# Mutating a nanobody against an acyl-CoA thioester hydrolase

The target is an acyl-CoA thioester hydrolase from Desulfuromonadales, possibly a single domain of it: MPQAAVEFEVRYAETDQMGVVHHANYLVWFELARTRYCAEAGLPYPEIEARGYLMIITRAEQDYRRAARYGDTIRASCRLDRISRRGLQFNYRIERGDELLTTGSTRHIWVKKDSLQPCSLPGELQEKFTDRDK

The starting binder is a 118-residue nanobody (VHH): QVQLVESGGGLVQAGGSLRLSCAASRSNFPLFYMGWYRQAPGKQRELVADIFIGGSTSYADSVKGRFTIARDNAKNTAYLQMNSLKPEDTAVYYCNAGDVDDDFDALWGQGTQVTVSS

Co-folded model of the target and the binder:
């Protein structure tokens, strides 16, 4: 079950009036891990786009368990949960050391870049994502 | 709960035509995609054609130019017009459909036999 991860420190600008990381920033952290995942699978976002496709988020879920704060060192990780020719789902973990802070998922559909219409991804491109799991 | 009701299969001579239909029962909204897969004995299930709610379509190379998929969103029904049928089109045809948010819980019909005699 391969996954991709990025590590970084929480920046002051990511915190809100409550002194903790604003919930919207977790989606940005998911994106960092997701773009790393796609690159490691051999289909970085620019390559997907050059082939005429986009991944468009249709659903995002987050479960906040513990707060992240300014100066924390965060590990954001992403794994592919499911994929079809019509879309895919990624699952995420946000950790501080051994402590789980947040989990989440994003669901995406494939669209044609030029028309923004939903479409099926060619099977050979889909296989690049699933071949990492072998 | 949404169910797919398939119809239109049967026996036809080579060169003939059939029209398959697939209706989503008890659905209050158009499904994100609808389409057909087929499976011949001893072979893996393969995509034949699909159509998205916005009208974009895709076809297997083996049926391009002979098969046409269409949908009626008001009836939540898809149609597969199969022309110039060949014996190698003989298979069980399965309707497939799903919602944008539940792509991985896609619905499958029971299957419809299509037999093309020489």
């Amino acid at each position: 079950m391969p996954q991709a991860a990025v590590e970084f420190e929480v920046r002051y600008a990511e915190t809100d009036q409550m002194g903790v990381v604003h919930h919207a920033n977790y989606l940005v952290w998911f994106e960092l891990a997701r773009t790393r995942y796609c690159a490691e699978a051999g289909l970085p976002y620019p390559e997907i786009e050059a082939r005429g496709y986009l991944m468009i988020i249709t659903r995002a879920e987050q479960d906040y368990r513990r707060a992240a704060r300014y100066g924390d060192t965060i590990r954001a990780s992403c794994r592919l949960d499911r994929i079809s020719r019509r879309g895919l789902q990624f699952n995420y973990r946000i950790e501080r050391g051994d402590e789980l802070l947040t989990t989440g998922s994003t669901r995406h559909i494939w669209v044609k870049k030029d028309s923004l219409q939903p479409c099926s991804l060619p099977g050979e491109l889909q296989e690049k994502f699933t071949d990492r799991d072998k | 709960q949404v169910q797919l009701v398939e119809s239109g299969g049967g026996l036809v001579q080579a060169g003939g035509s059939l029209r398959l239909s697939c209706a989503a029962s008890r659905s209050n909204f158009p499904l994100f995609y609808m389409g057909w897969y087929r499976q011949a004995p001893g072979k893996q299930r393969e995509l034949v054609a699909d159509i998205f709610i916005g009208g974009s379509t895709s076809y297997a190379d083996s049926v391009k130019g002979r098969f046409t998929i269409a949908r009626d969103n008001a009836k939540n029904t898809a149609y597969l017009q199969m022309n110039s049928l060949k014996p190698e089109d003989t298979a069980v045809y399965y309707c497939n459909a799903g919602d944008v948010d539940d792509d991985f819980d896609a619905l499958w019909g029971q299957g419809t036999q299509v037999t093309v005699s020489s």

The site spans target strand residues T58, R59, R82–R85, G87–Q89, R107–I109 and K112, with loop residues R86 and Q117–S120. Numbering is sequential along each chain, with no antibody scheme applied.

None of these nanobodies has been made or assayed, so every structure and outcome is a prediction. Each mutant is built on and compared with the best design so far, the incumbent. The first incumbent is the starting nanobody, which cannot be placed on the target with confidence.

## F32I

Binder F32, in CDR1, has no contacts that can be assigned, and here becomes isoleucine. Predicted affinity is about the same, so the incumbent stays. I32 packs against target P118, a plausible nonpolar pairing that brings no evident gain.

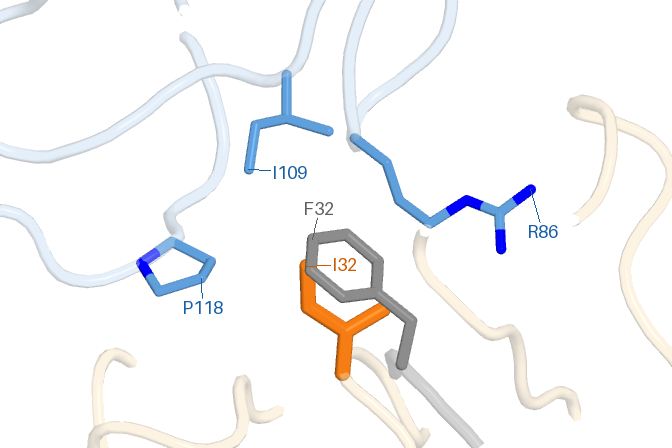
Close-up of F32I near target R86, I109 and P118, with the old side chain gray, the new one orange and target residues blue. Only one of the repeated predictions is pictured each time, with dashes for its possible hydrogen bonds; the discussion ignores those that don't recur across predictions.

## G54D

This mutation puts a carboxylate on CDR2 in place of a glycine with no known partner. Predicted affinity decreases, and the mutant is dropped. Its position on the target remains uncertain, so contacts cannot explain the loss.

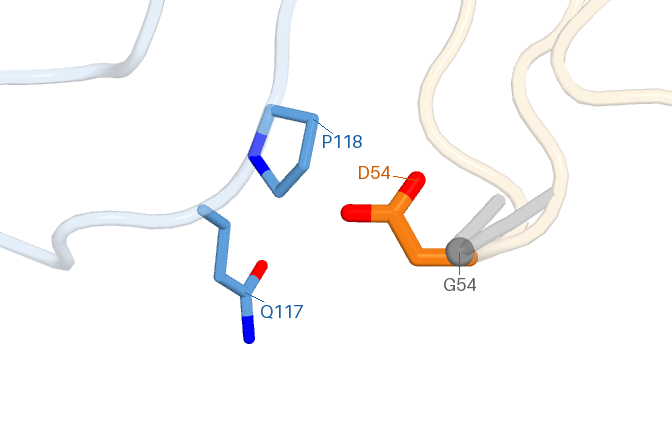
G54D beside target Q117 and P118, with the old binder laid onto the new pose.

## S58R/D101S

S58 in CDR2 becomes arginine and D101 in CDR3 becomes serine; neither has established contacts. Predicted affinity is lower, and the incumbent stands. No reliable binding mode emerges. Both mutations make the binder more positive, which may be unfavorable near the target's arginines.

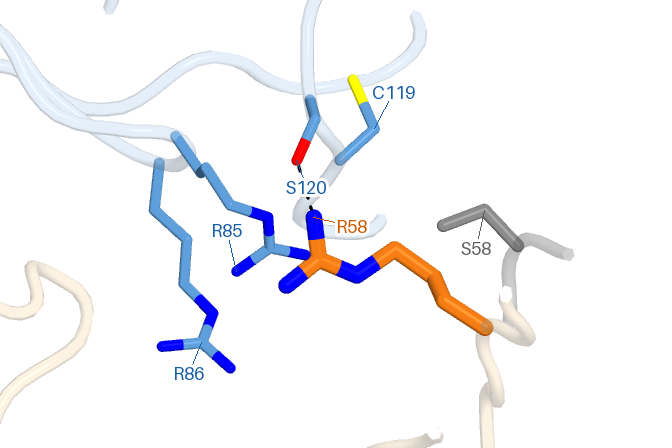
S58R with target R85, R86, C119 and S120.

## F32I/Y33E

Neighboring CDR1 aromatics, whose contacts are still undefined, become isoleucine and glutamate. Predicted affinity decreases, and neither is kept. The placement is again unresolved. Since F32I alone is neutral, Y33E is the likelier cause.

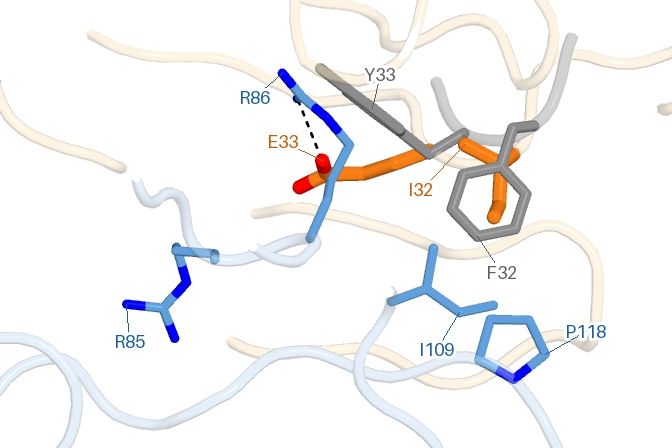
F32I/Y33E near target R85, R86, I109 and P118.

## D103I

In CDR3, D103 has no identifiable partner and gives way to a branched hydrocarbon side chain. Predicted affinity is much higher, and this mutant becomes the incumbent.

The binder now has a defined position. I103 packs against target R86, G87, R107 and I109 and makes a backbone hydrogen bond to S84. Arginine has a nonpolar stem beneath its charged tip, and those stems, together with G87 and I109, probably form a patch where isoleucine can be buried more cheaply than aspartate.

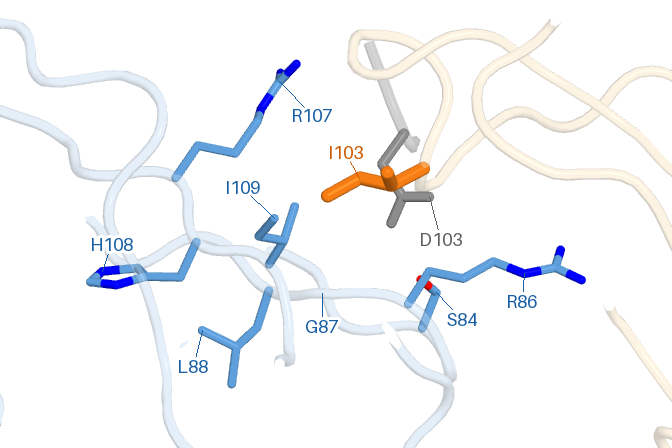
D103I among target S84, R86, G87, L88, R107, H108 and I109.

## S58A/N96W/F104W

Binder S58 hydrogen-bonds to the backbone of target S120, and N96 in CDR3 to R86. F104, also in CDR3, lies across target R82, I83, G87, L88, Q89 and R107. The serine becomes alanine and the other two become tryptophan.

Predicted affinity decreases sharply, and the mutant, which can no longer be placed reliably, is discarded. Lost hydrogen bonds or crowding by the tryptophans could be responsible, but these effects cannot be separated.

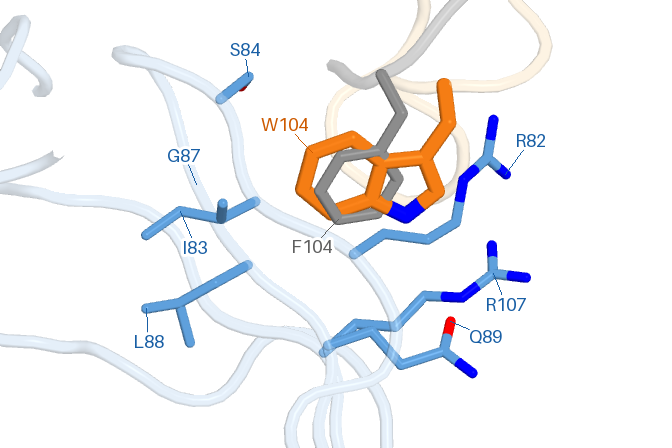
F104W with target R82, I83, S84, G87, L88, Q89 and R107.

## Y33F

Binder Y33 rests against target R86, and this mutation removes only its hydroxyl. Predicted affinity increases, making Y33F part of the incumbent. F33 keeps the R86 contact, and binder S58 now also packs against target S120. The ring seems to be what matters: the hydroxyl has no hydrogen bond to the target and may cost something to bury.

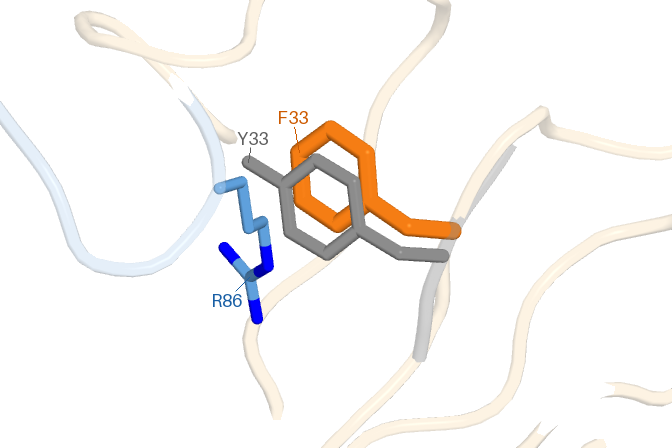
Y33F next to target R86.

## F52W/D101E/F104T

F52, in CDR2, touches target R86, P118 and C119. Binder D101 has a salt bridge with R59 and a backbone hydrogen bond to R107, while F104 covers target R82–S84, G87–Q89 and R107. They become tryptophan, glutamate and threonine, respectively.

Predicted affinity is far lower, so the incumbent is retained. W52 extends to target S120, but E101 only grazes R107, and T104 reaches just R82, I83 and L88. Binder I103 trades R107 for I109, F32 leaves P118, and S58 stops packing on S120. Weakened CDR3 contacts probably account for the loss, though no single mutation is isolated.

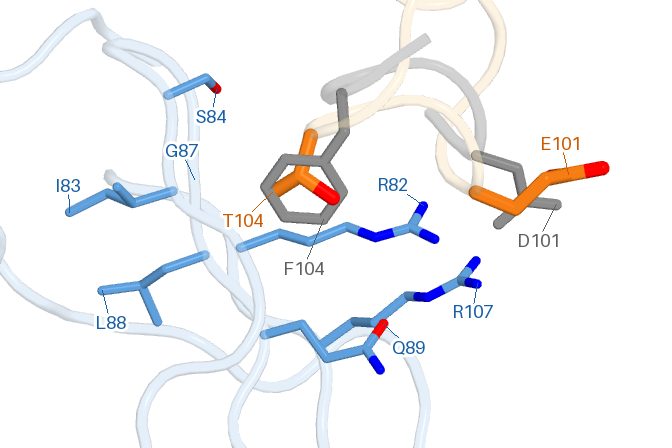
F104T/D101E near target R82, I83, S84, G87, L88, Q89 and R107.

## S58D

Binder S58, which packs against target S120 and hydrogen-bonds to its backbone, becomes aspartate. Predicted affinity is essentially unchanged, and the mutation is not adopted here.

D58 forms a salt bridge with target R85 and still bonds to S120. Its surroundings rearrange: among other shifts, binder D50 loses a hydrogen bond to S120, and S56 exchanges Q117 and P118 for C119. The gains and losses may cancel.

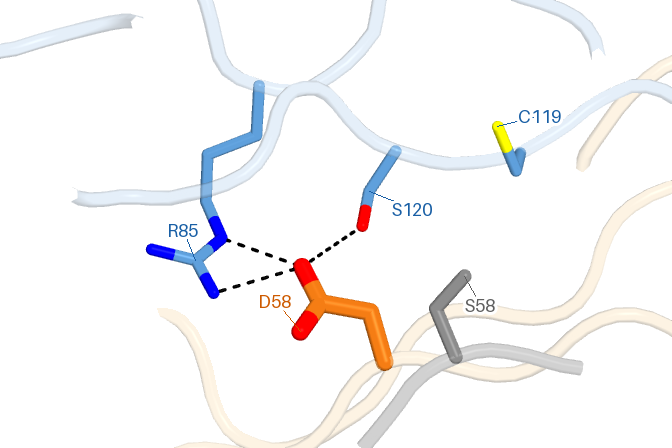
S58D with target R85, C119 and S120.

## I103M

Binder I103 sits against target R86, G87 and R107, with its backbone bonded to S84. Methionine is a longer, unbranched replacement. Predicted affinity holds roughly level, and isoleucine stays. M103 touches R86, G87 and I109 without the S84 bond, suggesting that nonpolar character matters more here than exact shape.

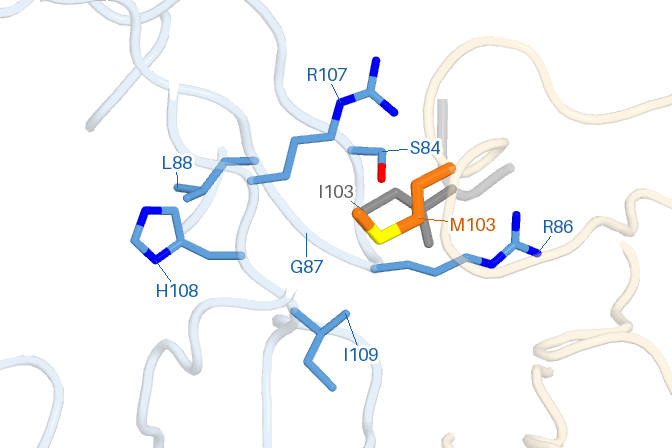
I103M among target S84, R86, G87, L88, R107, H108 and I109.

## N28T/F52Y/S56V

N28, in CDR1, has no persistent target contact. In CDR2, F52 touches target R86, P118 and C119, and S56 touches Q117 and hydrogen-bonds to the P118 backbone. They become threonine, tyrosine and valine.

Predicted affinity is higher, and all three enter the incumbent. Y52 retains the ring's contacts and adds packing and a hydrogen bond with target S120. V56 settles against C119, while T28 finds no steady partner. Binder D50 gains a salt bridge with R85, although S58 lets go of S120. A better CDR2 fit along the target loop is plausible, but the credit belongs to the set.

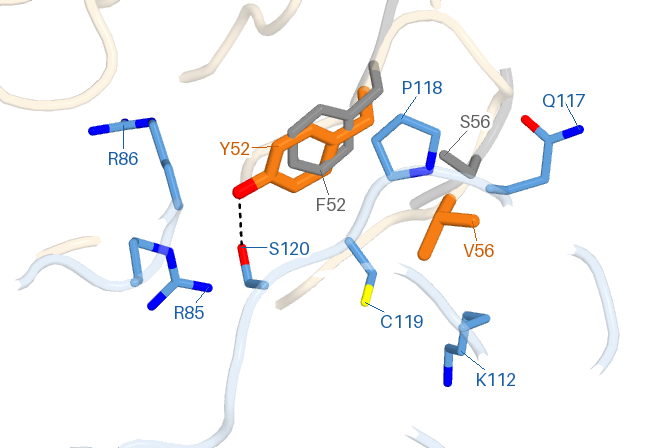
F52Y/S56V near target R85, R86, K112, Q117, P118, C119 and S120.

## F33N

The binder ring lying against target R86 is replaced by a small polar amide. Predicted affinity decreases steeply, and F33 remains. The mutant has no dependable placement. This single mutation suggests that the broad, nonpolar face at position 33 helps anchor the binder on the arginine.

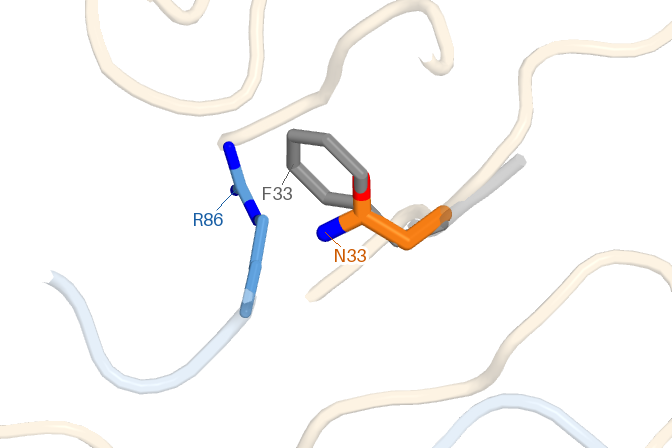
F33N next to target R86.

## F33Y/G54A/I103E

Binder F33 contacts target R86, G54 only brushes Q117, and I103 lies on R86, G87 and R107 with its backbone bond to S84. They become tyrosine, alanine and glutamate.

The triple mutant has much lower predicted affinity and is set aside. Its binding mode is uncertain. It reverses Y33F and returns a negative charge to position 103, so the result agrees with the earlier single mutants, although G54A may also contribute.

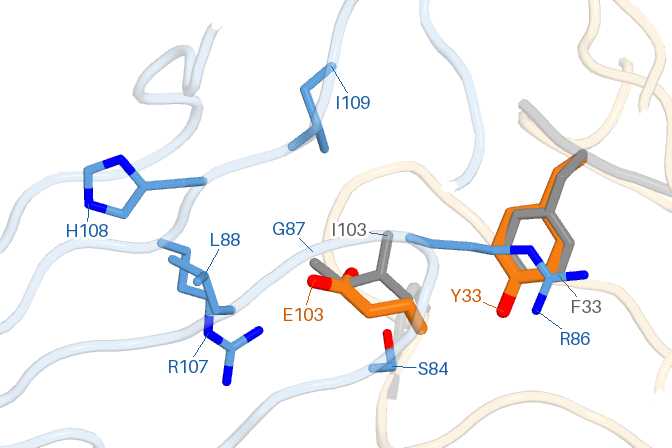
I103E/F33Y with target S84, R86, G87, L88, R107, H108 and I109.

## F32W

Binder F32, now packed against target I109 and P118, is enlarged to tryptophan. Predicted affinity is lower, leaving the incumbent in place. W32 keeps the same partners, but binder V100 in CDR3 loses contact with target T58. The larger ring may nudge CDR3 aside while gaining nothing itself.

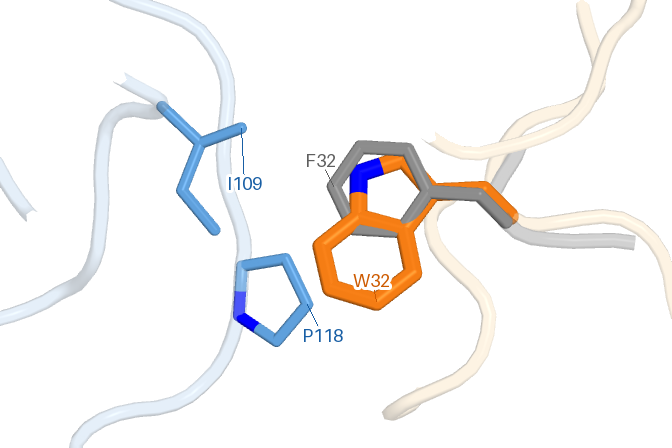
F32W beside target I109 and P118.

## F29E/S58D

F29, in CDR1, has no lasting target contact, while binder S58 now hydrogen-bonds to target R85. Both become acidic. Predicted affinity increases, and this mutant is the new incumbent.

D58 forms a salt bridge with R85, and E29 has no steady partner. Binder Y52 adds a hydrogen bond to target R86 and V56 reaches Q117, while D50 loses its bond to S120. S58D alone is neutral in the earlier background, so the gain could reflect the altered CDR2, added negative charge from F29E, or both.

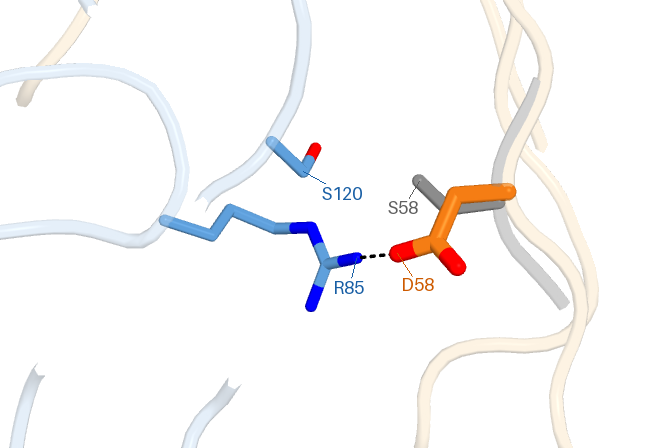
S58D with target R85 and S120.

## F33L/I103W

Binder F33, on target R86, becomes leucine. I103, which contacts target S84, R86, G87 and R107, becomes tryptophan. Predicted affinity is far lower, and neither mutation is carried forward. No credible placement remains. Both replacements are hydrophobic, so shape probably matters too: leucine lacks a flat ring, and tryptophan may be too bulky for position 103.

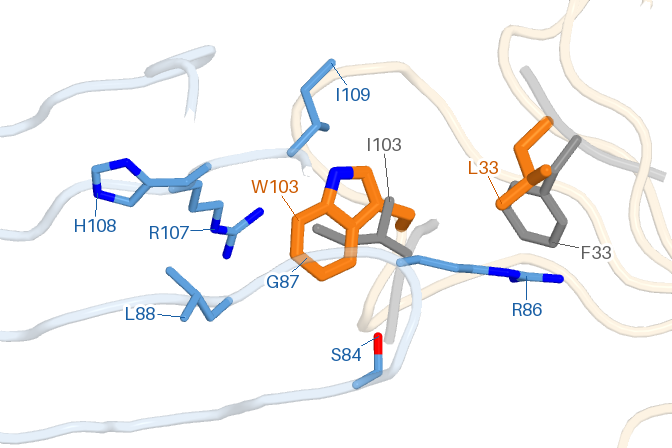
I103W/F33L among target S84, R86, G87, L88, R107, H108 and I109.

## F32W/I53N/V56T

Binder F32 packs against target I109 and P118. In CDR2, I53 skims P118, and V56 touches Q117 and C119. They become tryptophan, asparagine and threonine.

Predicted affinity decreases, so the incumbent holds. W32 adds contact with target R86, and N53 remains peripheral. T56 keeps C119 and hydrogen-bonds to the P118 backbone but leaves Q117. Binder Y52 gains a bond to the C119 backbone and stops packing on R86. F32W is unfavorable alone and may explain the loss here too.

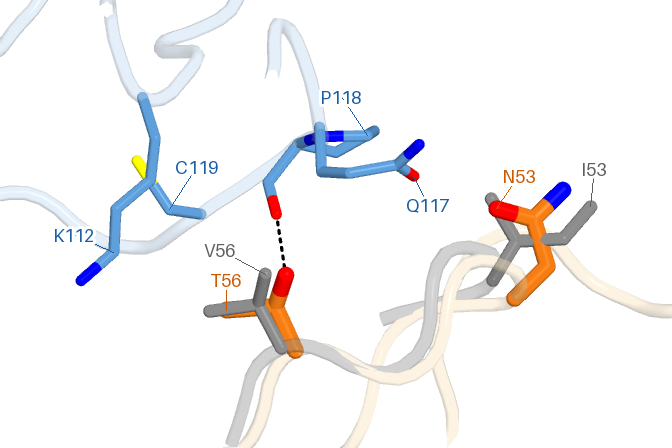
V56T/I53N near target K112, Q117, P118 and C119.

## D50E/Y52W/F104Y

D50, in CDR2, forms salt bridges with target R85 and R86. Binder Y52 hydrogen-bonds to R86 and S120 while packing on R86 and P118–S120, and F104 covers R82–S84, G87–Q89 and R107. They become glutamate, tryptophan and tyrosine.

Predicted affinity is much lower, and the mutant is not kept. E50 preserves the salt bridges and bonds to target S120, while W52 packs as before without the hydrogen bonds. Y104 bonds to the backbone of L88 and Q89, but both it and I103 lose R107. The new polar contacts apparently fail to compensate, though the contacts alone do not explain so large a drop.

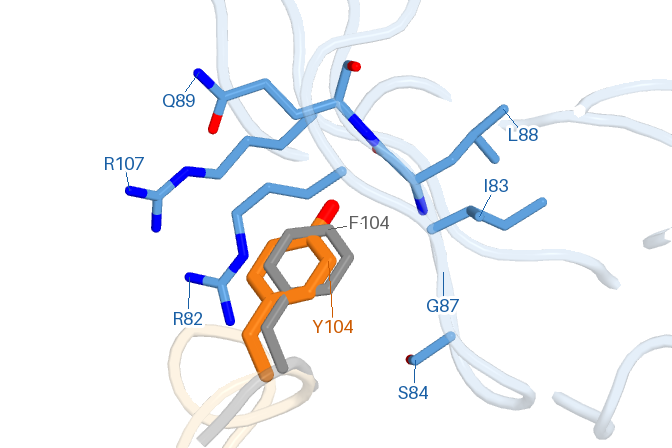
F104Y with target R82, I83, S84, G87, L88, Q89 and R107.

## The resulting design

The best design overall carries N28T/F29E/Y33F/F52Y/S56V/S58D/D103I. Its modelled interface is confident, and its predicted affinity is far higher than that of the starting nanobody.

Its sequence is: QVQLVESGGGLVQAGGSLRLSCAASRSTEPLFFMGWYRQAPGKQRELVADIYIGGVTDYADSVKGRFTIARDNAKNTAYLQMNSLKPEDTAVYYCNAGDVDDIFDALWGQGTQVTVSS

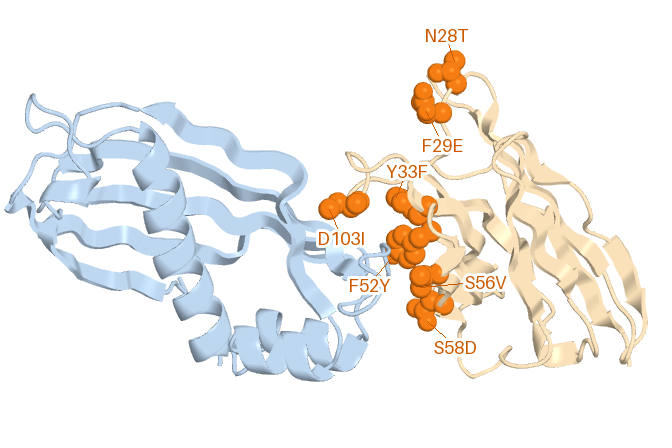
The whole final complex, with the target pale blue, the binder pale orange and side chains that differ from the start as orange spheres.

## What this target wants from a binder

The predictions favor nonpolar packing across the target's strands and against its arginines. Binder position 103 suits a medium-sized hydrophobic residue, isoleucine or methionine, and position 33 favors phenylalanine against target R86. These preferences have the clearest support from single mutations. F104 spreads over target R82–S84, G87–Q89 and R107; every mutant replacing it has much lower predicted affinity, though each carries other mutations too.

Around this core, the models pair acidic residues with arginine tips: binder D50 with target R85 and R86, D58 with R85, and D105 with R82. Binder N96 hydrogen-bonds to R86, and the D101 backbone to R107. Along the target's Q117–S120 loop, the favored combination is Y52, offering both a ring and a hydroxyl, with a small nonpolar V56. Binder F32 on target I109 and P118, V100 on T58, and framework L47 on R85 complete the packing.

The predictions argue against a charge at 103, loss of the ring at 33, and tryptophan at 32. Tryptophan at 52, 96, 103 or 104 also warrants caution, although it appears only in combinations. Acidic side chains are favored where they can meet an arginine's tip without displacing the nonpolar packing.